The target is a nucleoplasmin-like domain-containing protein from flowering plants (Mesangiospermae), possibly just one domain of it: MEFWGIEVKPGETVKCEPGDDKYLHLSQASLGESKKDKGNESVPVYLKFDDKQLVIGTLSADKCPQITYDLVFEKEFELSHSWKKGSVFFVGYKTEIPDEGYPF

The starting design is a 78-residue minibinder: SERAELERQRRALMAFVRANGNFPGMRAVVEEQLRIFVRSVARRGSEAARRTLERFGRELARFSPDLYRVFERFLRAQ

The predicted pose of the binder on its target:
């Protein structure tokens, strides 16, 4: 089991790769610190996977500063968000996919 | 690079801890993420890994001396 975590800055799209023979578990998204007041705006979190873009949650500093997920990926995906005042942080972990080979 | 990857992980974990570390209902989740981080980073055995753990420890101690003691226990178990 391996820790995984990234920062996604304003205007940034980050490619997330589980790696060969691994599952990537996305556990949580959180608003980071802002330079000024965080404000009350809604912050959609975007996931791009298999050429589709989805909203996987909406953060806000006053109502929903973090979202807990139970999402598992075995292929690459991309994360982005619409917050201009700071970064969104994602944490989770990687696990090994069981070996399917036959040792003879 | 290893240094850049570990820096990203440190920042992400510290942000998670700041967002959740003061909620008793999140304590078990926070401690489990600390355990995963310590175990995976310490197993690298590199200079970069050691420096990352030291920097994270200092940040964590400033945020929560209680969570720092938990982190320190996980370090000693490695």
């Amino acid at each position: 089991m391996e820790f995984w975590g990234i920062e996604v800055k304003p205007g940034e799209t980050v490619k997330c790769e589980p790696g060969d023979d691994k599952y990537l578990h996305l556990s949580q998204a959180s608003l980071g610190e802002s330079k000024k007041d965080k404000g009350n705006e809604s912050v959609p979190v975007y996931l791009k996977f298999d050429d589709k873009q989805l909203v996987i949650g909406t953060l806000s500093a006053d109502k929903c500063p973090q979202i807990t997920y139970d999402l598992v990926f075995e292929k690459e995906f991309e994360l982005s968000h619409s917050w201009k005042k700071g970064s969104v942080f994602f944490v989770g972990y990687k696990t090994e996919i069981p070996d399917e080979g036959y040792p003879f | 690079s290893e240094r850049a990857e570990l820096e990203r992980q440190r920042r992400a974990l510290m942000a998670f801890v700041r967002a959740n570390g003061n909620f008793p209902g999140m304590r078990a989740v926070v401690e489990e993420q600390l355990r995963i981080f310590v175990r995976s980073v310490a197993r690298r055995g590199s200079e970069a890994a050691r420096r990352t753990l030291e920097r994270f420890g200092r940040e964590l101690a400033r945020f929560s001396p209680d969570l720092y003691r938990v982190f320190e226990r996980f370090l000693r178990a490695q």

The site is formed mostly by target strands, and two binder helices lie against it. From helix 1, Gln9 and Leu13 touch target Phe3, Ala12 meets Gly5 and Ile6, Ala15 meets Phe89, and Phe16 covers Gln28 and Val91. Binder Arg11 forms a salt bridge with target Glu7, and binder Asn20 a hydrogen bond with target Gln28. From helix 2, Ile36, Phe37 and Ser40 also reach target Phe3.

Every structure and effect described here is a computed prediction, and no binding was measured. Each variant is compared with the reference, the best design up to that point.

## Variant 1: Leu13→Lys

Leu13→Lys is predicted to be severely damaging. The helix 1 leucine rests against target Phe3, whereas with lysine the binder has no reliable placement. A charged amine is probably a poor substitute for hydrocarbon beside this aromatic ring.

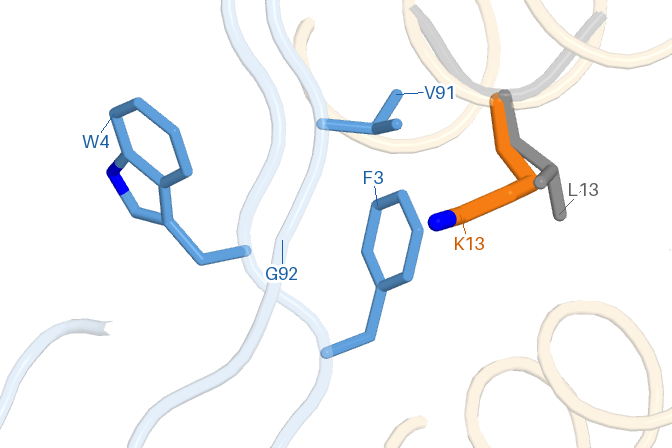
Leu13→Lys overlaid on the reference pose near target Phe3 and Val91, with the old side chain gray, the new one orange and target residues blue. Throughout, dashed lines are the polar contacts of just the one model drawn; only those that persist from model to model count as bonds in the text.

## Variant 2: Ala12→Gly

With Ala12→Gly, predicted binding is greatly reduced. The alanine's methyl group fits against target Gly5 and Ile6, and without it the docking becomes uncertain. Glycine may cost both that close packing and some stability in helix 1.

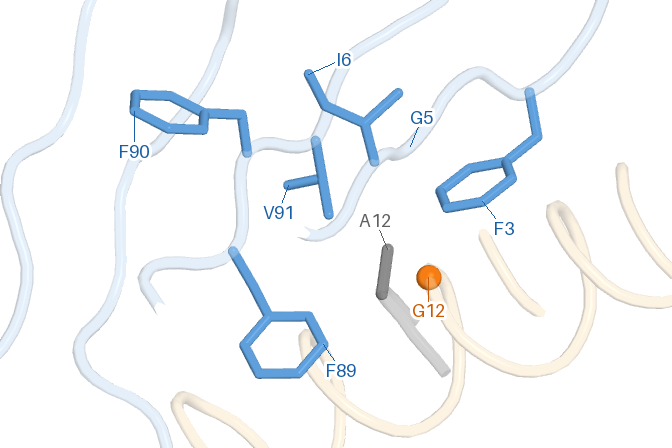
Ala12→Gly beside target Gly5, Ile6 and Phe89.

## Variant 3: Gln9→Glu

Gln9→Glu is inferior by the score. The helix 1 glutamine touches target Phe3, but the glutamate variant cannot be positioned with confidence. The two side chains have nearly the same shape, which points to charge, perhaps repulsion from target Glu2.

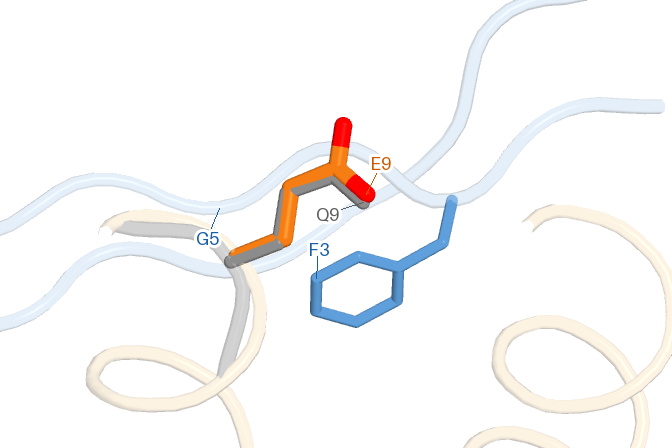
Gln9→Glu superimposed on the reference pose, with target Phe3 and Gly5.

## Variant 4: Ser40→Asn

After Ser40→Asn, the modelled interface deteriorates sharply. On helix 2, the serine lies against target Glu2 and hydrogen-bonds to the backbone of Phe3. Asparagine yields no dependable arrangement, possibly because its longer side chain cannot make the same bond so close to the strand.

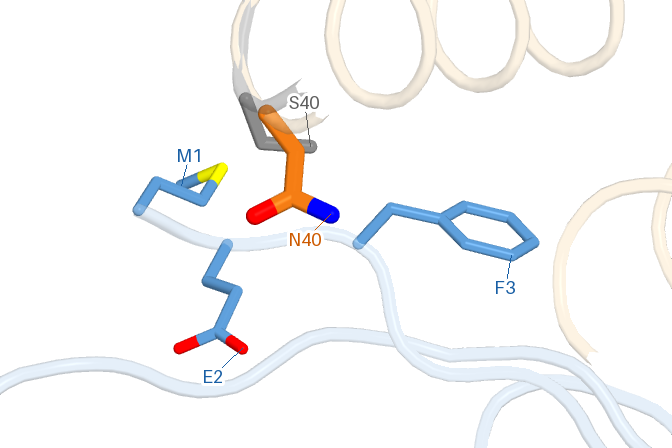
Ser40→Asn laid onto the reference pose beside target Met1, Glu2 and Phe3.

## Variant 5: Phe37→Leu

Phe37→Leu is predicted to diminish binding greatly. The helix 2 phenylalanine meets target Phe3, one aromatic residue against another. Leucine is also hydrophobic but lacks the broad, flat face, which may be why the complex no longer settles into a clear pose.

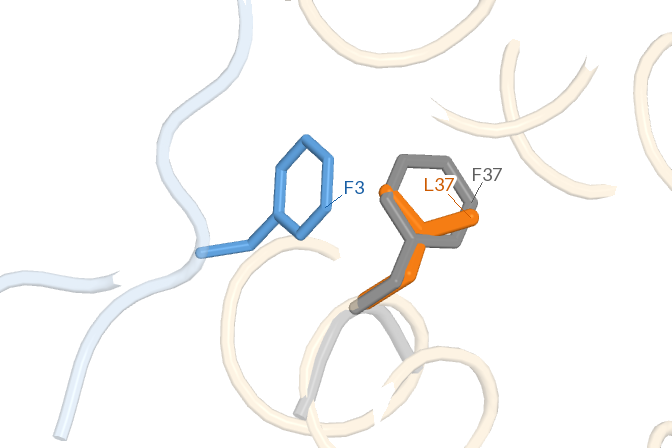
Phe37→Leu overlaid on the reference pose next to target Phe3.

## Variant 6: Phe37→Met

Phe37→Met is far inferior by the score. Methionine is longer and more flexible than leucine, yet the contact with target Phe3 again gives way to uncertain docking. Hydrophobicity alone seems insufficient here.

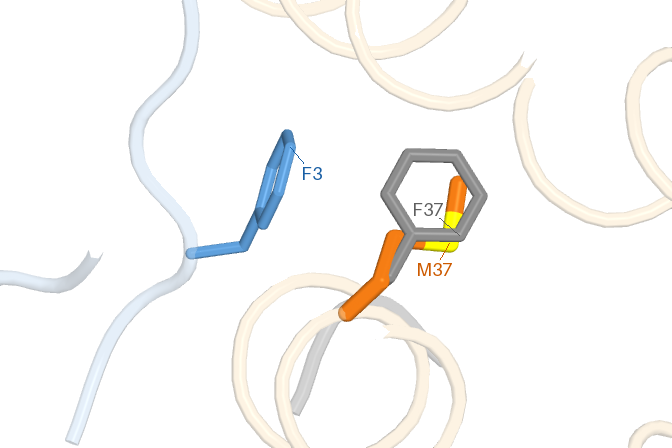
Phe37→Met next to target Phe3.

## Variant 7: Ala15→Arg

Predicted binding falls steeply with Ala15→Arg. The small helix 1 alanine sits against target Phe89, and the arginine variant has no trustworthy pose. A long, charged side chain probably does not fit where the helix approaches so closely.

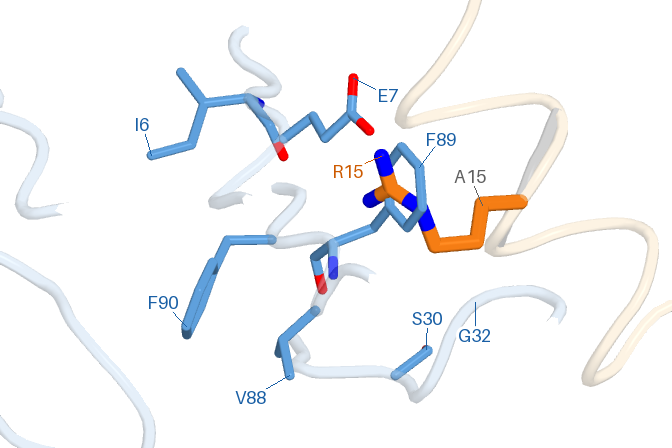
Ala15→Arg superimposed on the reference pose, with target Glu7, Ser30 and Phe89.

## Variant 8: Ser40→His

Ser40→His is predicted to be damaging. The serine's contacts with target Glu2 and the Phe3 backbone are again replaced by an ill-defined complex. Both larger polar residues fall short of serine, although histidine costs less than asparagine, so size is not the whole explanation.

Every swap so far is discarded, and the starting design remains the reference.

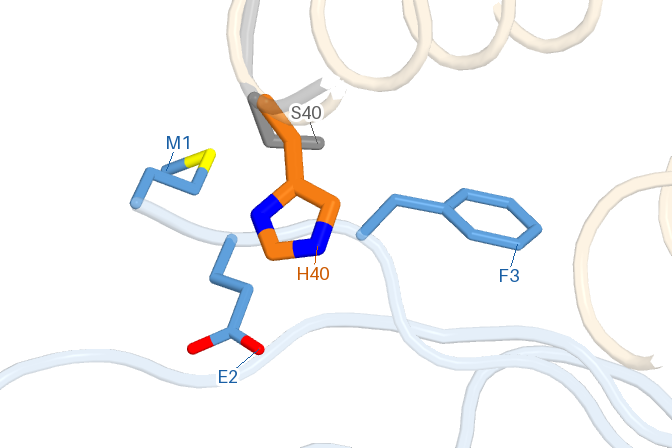
Ser40→His laid onto the reference pose near target Met1, Glu2 and Phe3.

## Variant 9: Gln33→Tyr

With Gln33→Tyr, the modelled interface improves. The helix 2 glutamine only grazes target Phe3, Ser27, Gly92 and Tyr93. Tyrosine lies against Phe3, Gly92 and Tyr93 and adds a hydrogen bond to Ser27.

Filling this loosely occupied space apparently outweighs the loss of binder Ile36's contact with target Tyr93. This variant becomes the reference.

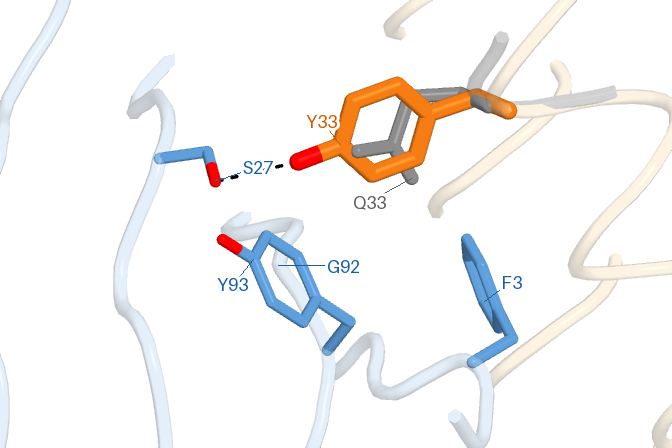
Gln33→Tyr among target Phe3, Ser27, Gly92 and Tyr93.

## Variant 10: Phe16→Tyr + Ile36→Lys

Phe16→Tyr + Ile36→Lys is predicted to be highly damaging. On helix 1, Tyr16 keeps the packing against target Gln28 and Val91 and gains a hydrogen bond to Gln28. On helix 2, Lys36 gives up the isoleucine's contacts with target Met1, Glu2 and Phe3 and moves to Tyr93, which binder Tyr33 no longer touches.

Lost nonpolar packing is a plausible cause, but neither swap is tested alone. The pair is dropped despite its extra hydrogen bond.

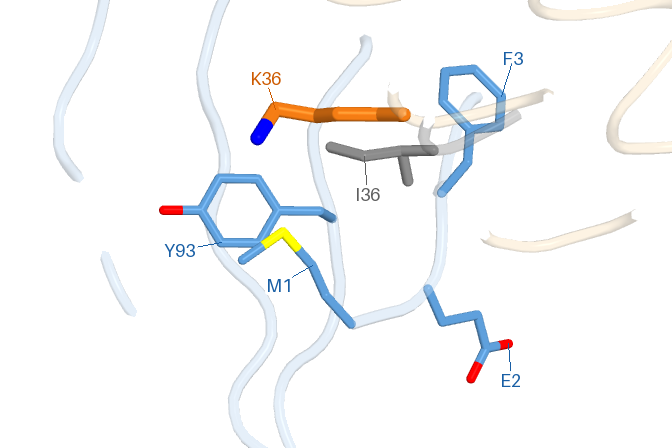
The Ile36→Lys swap with target Met1, Glu2, Phe3 and Tyr93.

## Variant 11: Phe23→Asp

Phe23→Asp is superior by the score. Neither residue at this binder loop position makes a lasting contact with the target, so the contacts do not explain the gain. Aspartate may simply suit the loop better than a large hydrophobic ring does. Asp23 joins Tyr33 in the reference.

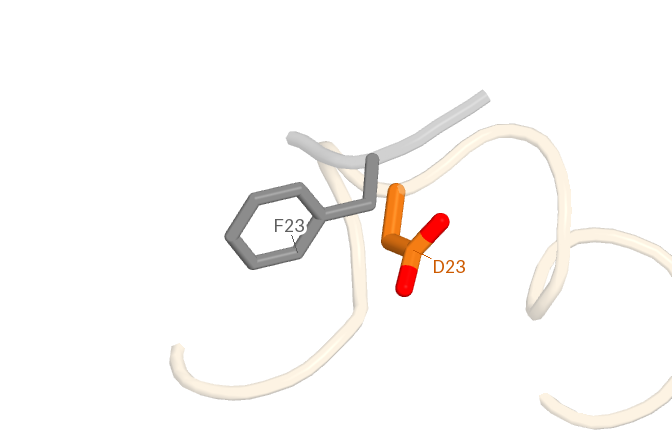
Phe23→Asp, with no target residue near enough to be drawn.

## Variant 12: Gln9→Lys

Gln9→Lys leaves predicted binding essentially unchanged. Lysine still touches target Phe3, and it adds a hydrogen bond to that residue's backbone and a salt bridge with Glu2. These polar bonds may only repay the cost of displacing water and restraining a flexible side chain. The reference keeps Gln9.

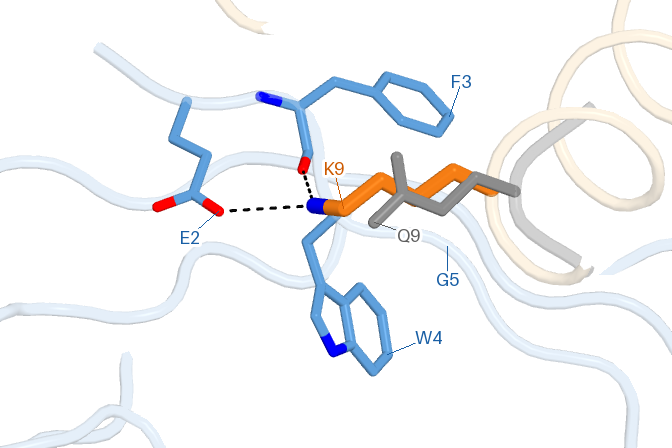
Gln9→Lys near target Glu2, Phe3, Trp4 and Gly5.

## Variant 13: Gln9→Leu + Ile36→Arg

Gln9→Leu + Ile36→Arg is predicted to be tolerated, with no clear gain. Leu9 extends the contact from target Phe3 to Trp4 and Gly5. Arg36 keeps the isoleucine's contacts with target Met1 and Phe3, unlike the earlier lysine, and also reaches Tyr93.

Elsewhere, binder Tyr33 picks up target Val91, while binder Ser40 loses Glu2. The swaps could each be neutral or could offset each other, and neither is kept.

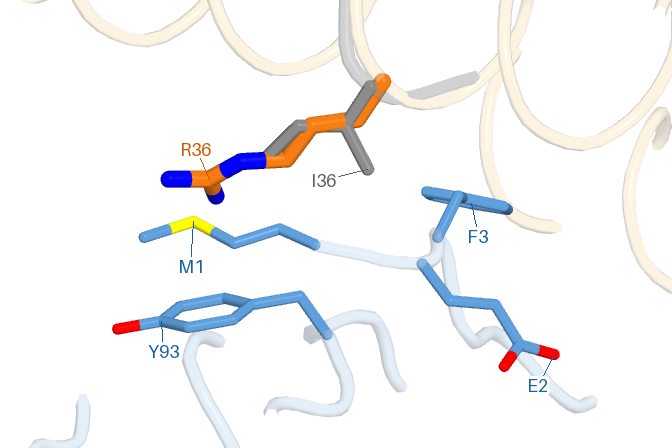
The Ile36→Arg swap with target Met1, Glu2, Phe3 and Tyr93.

## Variant 14: Leu13→Met

Leu13→Met is predicted to boost binding. Methionine packs against target Phe3 as leucine does, and a salt bridge appears between binder Arg18 and Glu33 in a target loop. An unbranched side chain may adapt better to the ring, provided it is uncharged, as the lysine result suggests. Met13 is carried forward.

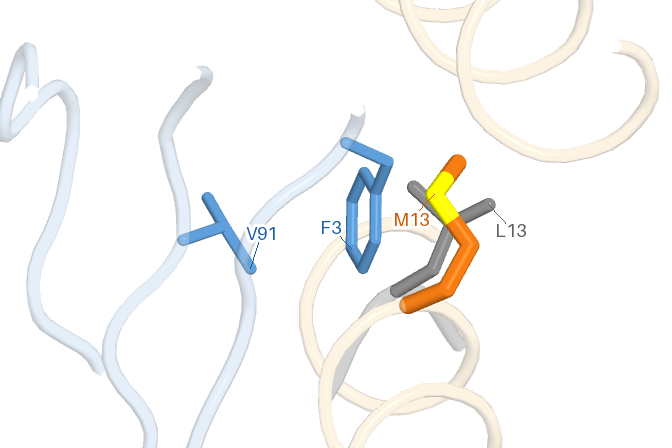
Leu13→Met beside target Phe3 and Val91.

## Variant 15: Tyr33→Met

With binder Tyr33→Met, predicted binding is reduced. Methionine retains target Phe3 and Gly92 and reaches Val91, but loses both the packing and the hydrogen bond at Ser27. Binder Arg11 also leaves target Phe89, and the salt bridge from binder Arg18 to target Glu33 disappears. Any of these losses could contribute, and the reference keeps Tyr33.

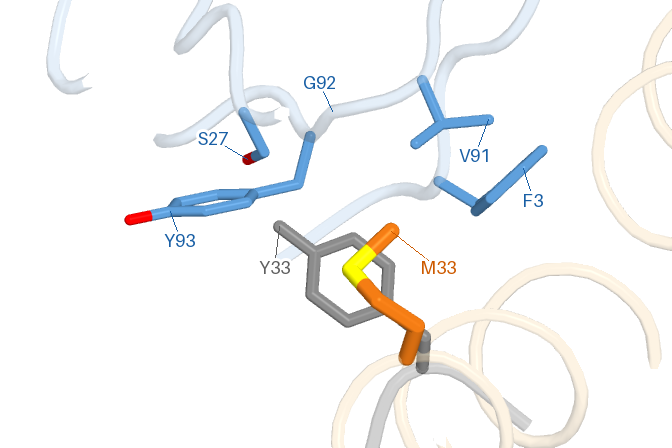
Tyr33→Met among target Phe3, Ser27, Val91, Gly92 and Tyr93.

## Variant 16: Phe37→Val

The modelled interface deteriorates badly with Phe37→Val. Valine still touches target Phe3, but binder Ser40 stops packing against that residue, and binder Arg18 loses its salt bridge. As with leucine and methionine, a smaller, non-aromatic side chain seems unable to provide the ring's support. Phe37 stays.

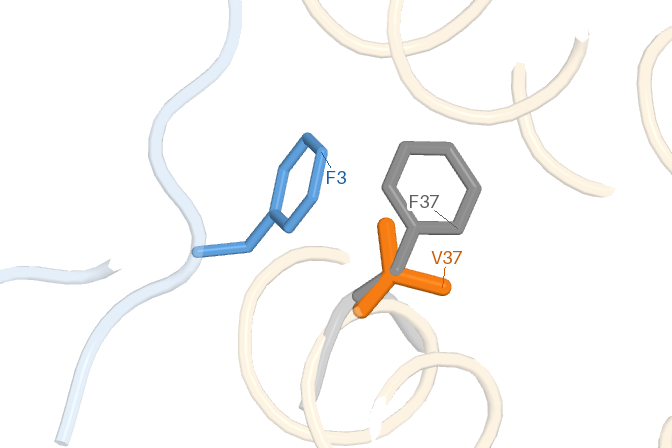
Phe37→Val next to target Phe3.

## Variant 17: Phe16→Leu

Phe16→Leu is inferior by the score. Leucine touches the same target residues, Gln28 and Val91, though probably over less area. Binder Ala12 loses target Ile6, while binder Tyr33 gains Val91 and Tyr93, and binder Arg18 packs against target Glu33. These additions evidently do not compensate, and Phe16 is retained.

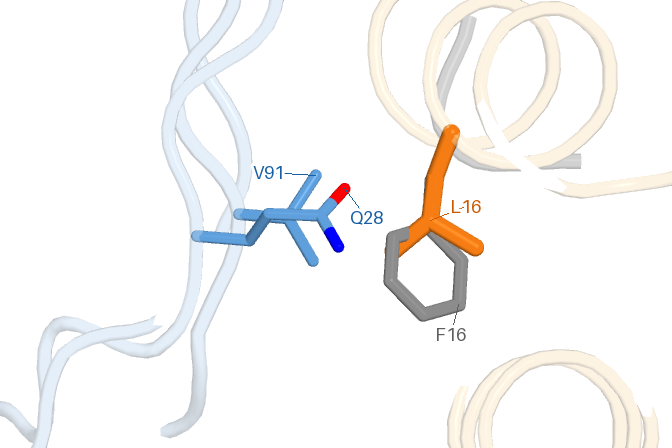
Phe16→Leu against target Gln28 and Val91.

## Variant 18: Val29→Glu + Tyr33→Met

Val29→Glu + Tyr33→Met is predicted to be advantageous. Position 29 on helix 2 has no stable target contact as either residue. Met33 touches target Phe3 and Gly92 but again gives up Ser27. Binder Ile36 regains target Tyr93, and binder Arg11 loses Phe89.

Because Tyr33→Met alone is inferior to the same reference, Glu29 makes the difference in this pairing. The contacts do not show how, though an effect on the binder's own helix or surface charge is possible. Glu29 is untested alongside Tyr33. Both swaps are kept.

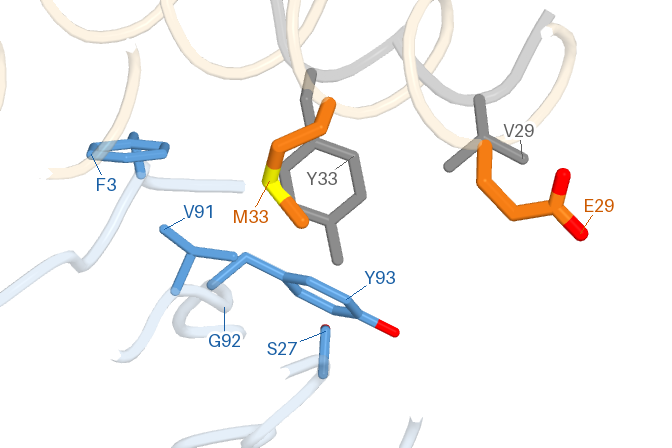
Val29→Glu + Tyr33→Met, with target Phe3, Ser27, Val91, Gly92 and Tyr93.

The last variant is the best overall. It carries Leu13→Met, Phe23→Asp, Val29→Glu and Gln33→Met relative to the start, is far superior to it by the score, and has a confidently modelled interface.

Final design: SERAELERQRRAMMAFVRANGNDPGMRAEVEEMLRIFVRSVARRGSEAARRTLERFGRELARFSPDLYRVFERFLRAQ

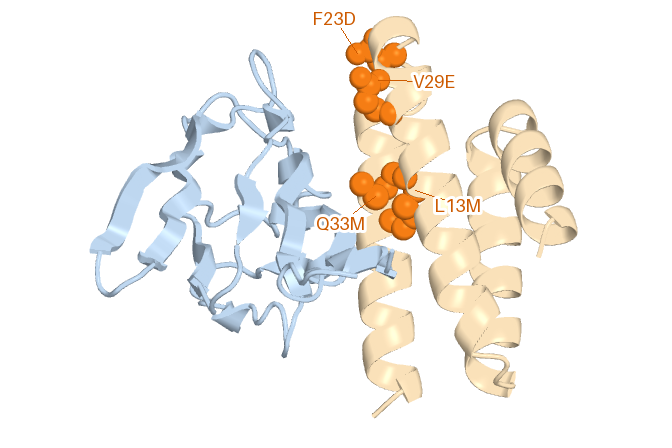
The final complex, with the target pale blue, the binder pale orange and the side chains that differ from the start as orange spheres.

The predictions favor a binder that surrounds target Phe3, using positions 9, 13, 33, 36, 37 and 40. They prefer phenylalanine at 37 over every aliphatic residue tried, methionine at 13, and serine at 40 to bond with the target backbone. Position 33 does well with tyrosine, or with methionine when Glu29 is present. Position 9 accepts glutamine or lysine, and Leu9 with Arg36 is tolerated as a pair.

Along helix 1, the models favor alanine at 12 and 15, close to the target strands, and phenylalanine at 16 over target Gln28 and Val91. Binder Arg11 and Asn20 supply polar links to target Glu7 and Gln28, though neither is varied. Away from the contact surface, Asp23 and, alongside Met33, Glu29 are preferred to the hydrophobic originals.

The predictions argue against Glu9, Gly12, Lys13, Arg15, Leu16, asparagine or histidine at 40, and Tyr16 combined with Lys36. Added hydrogen bonds and salt bridges do not reliably improve predicted binding here, so preserving the close packing around target Phe3 comes first.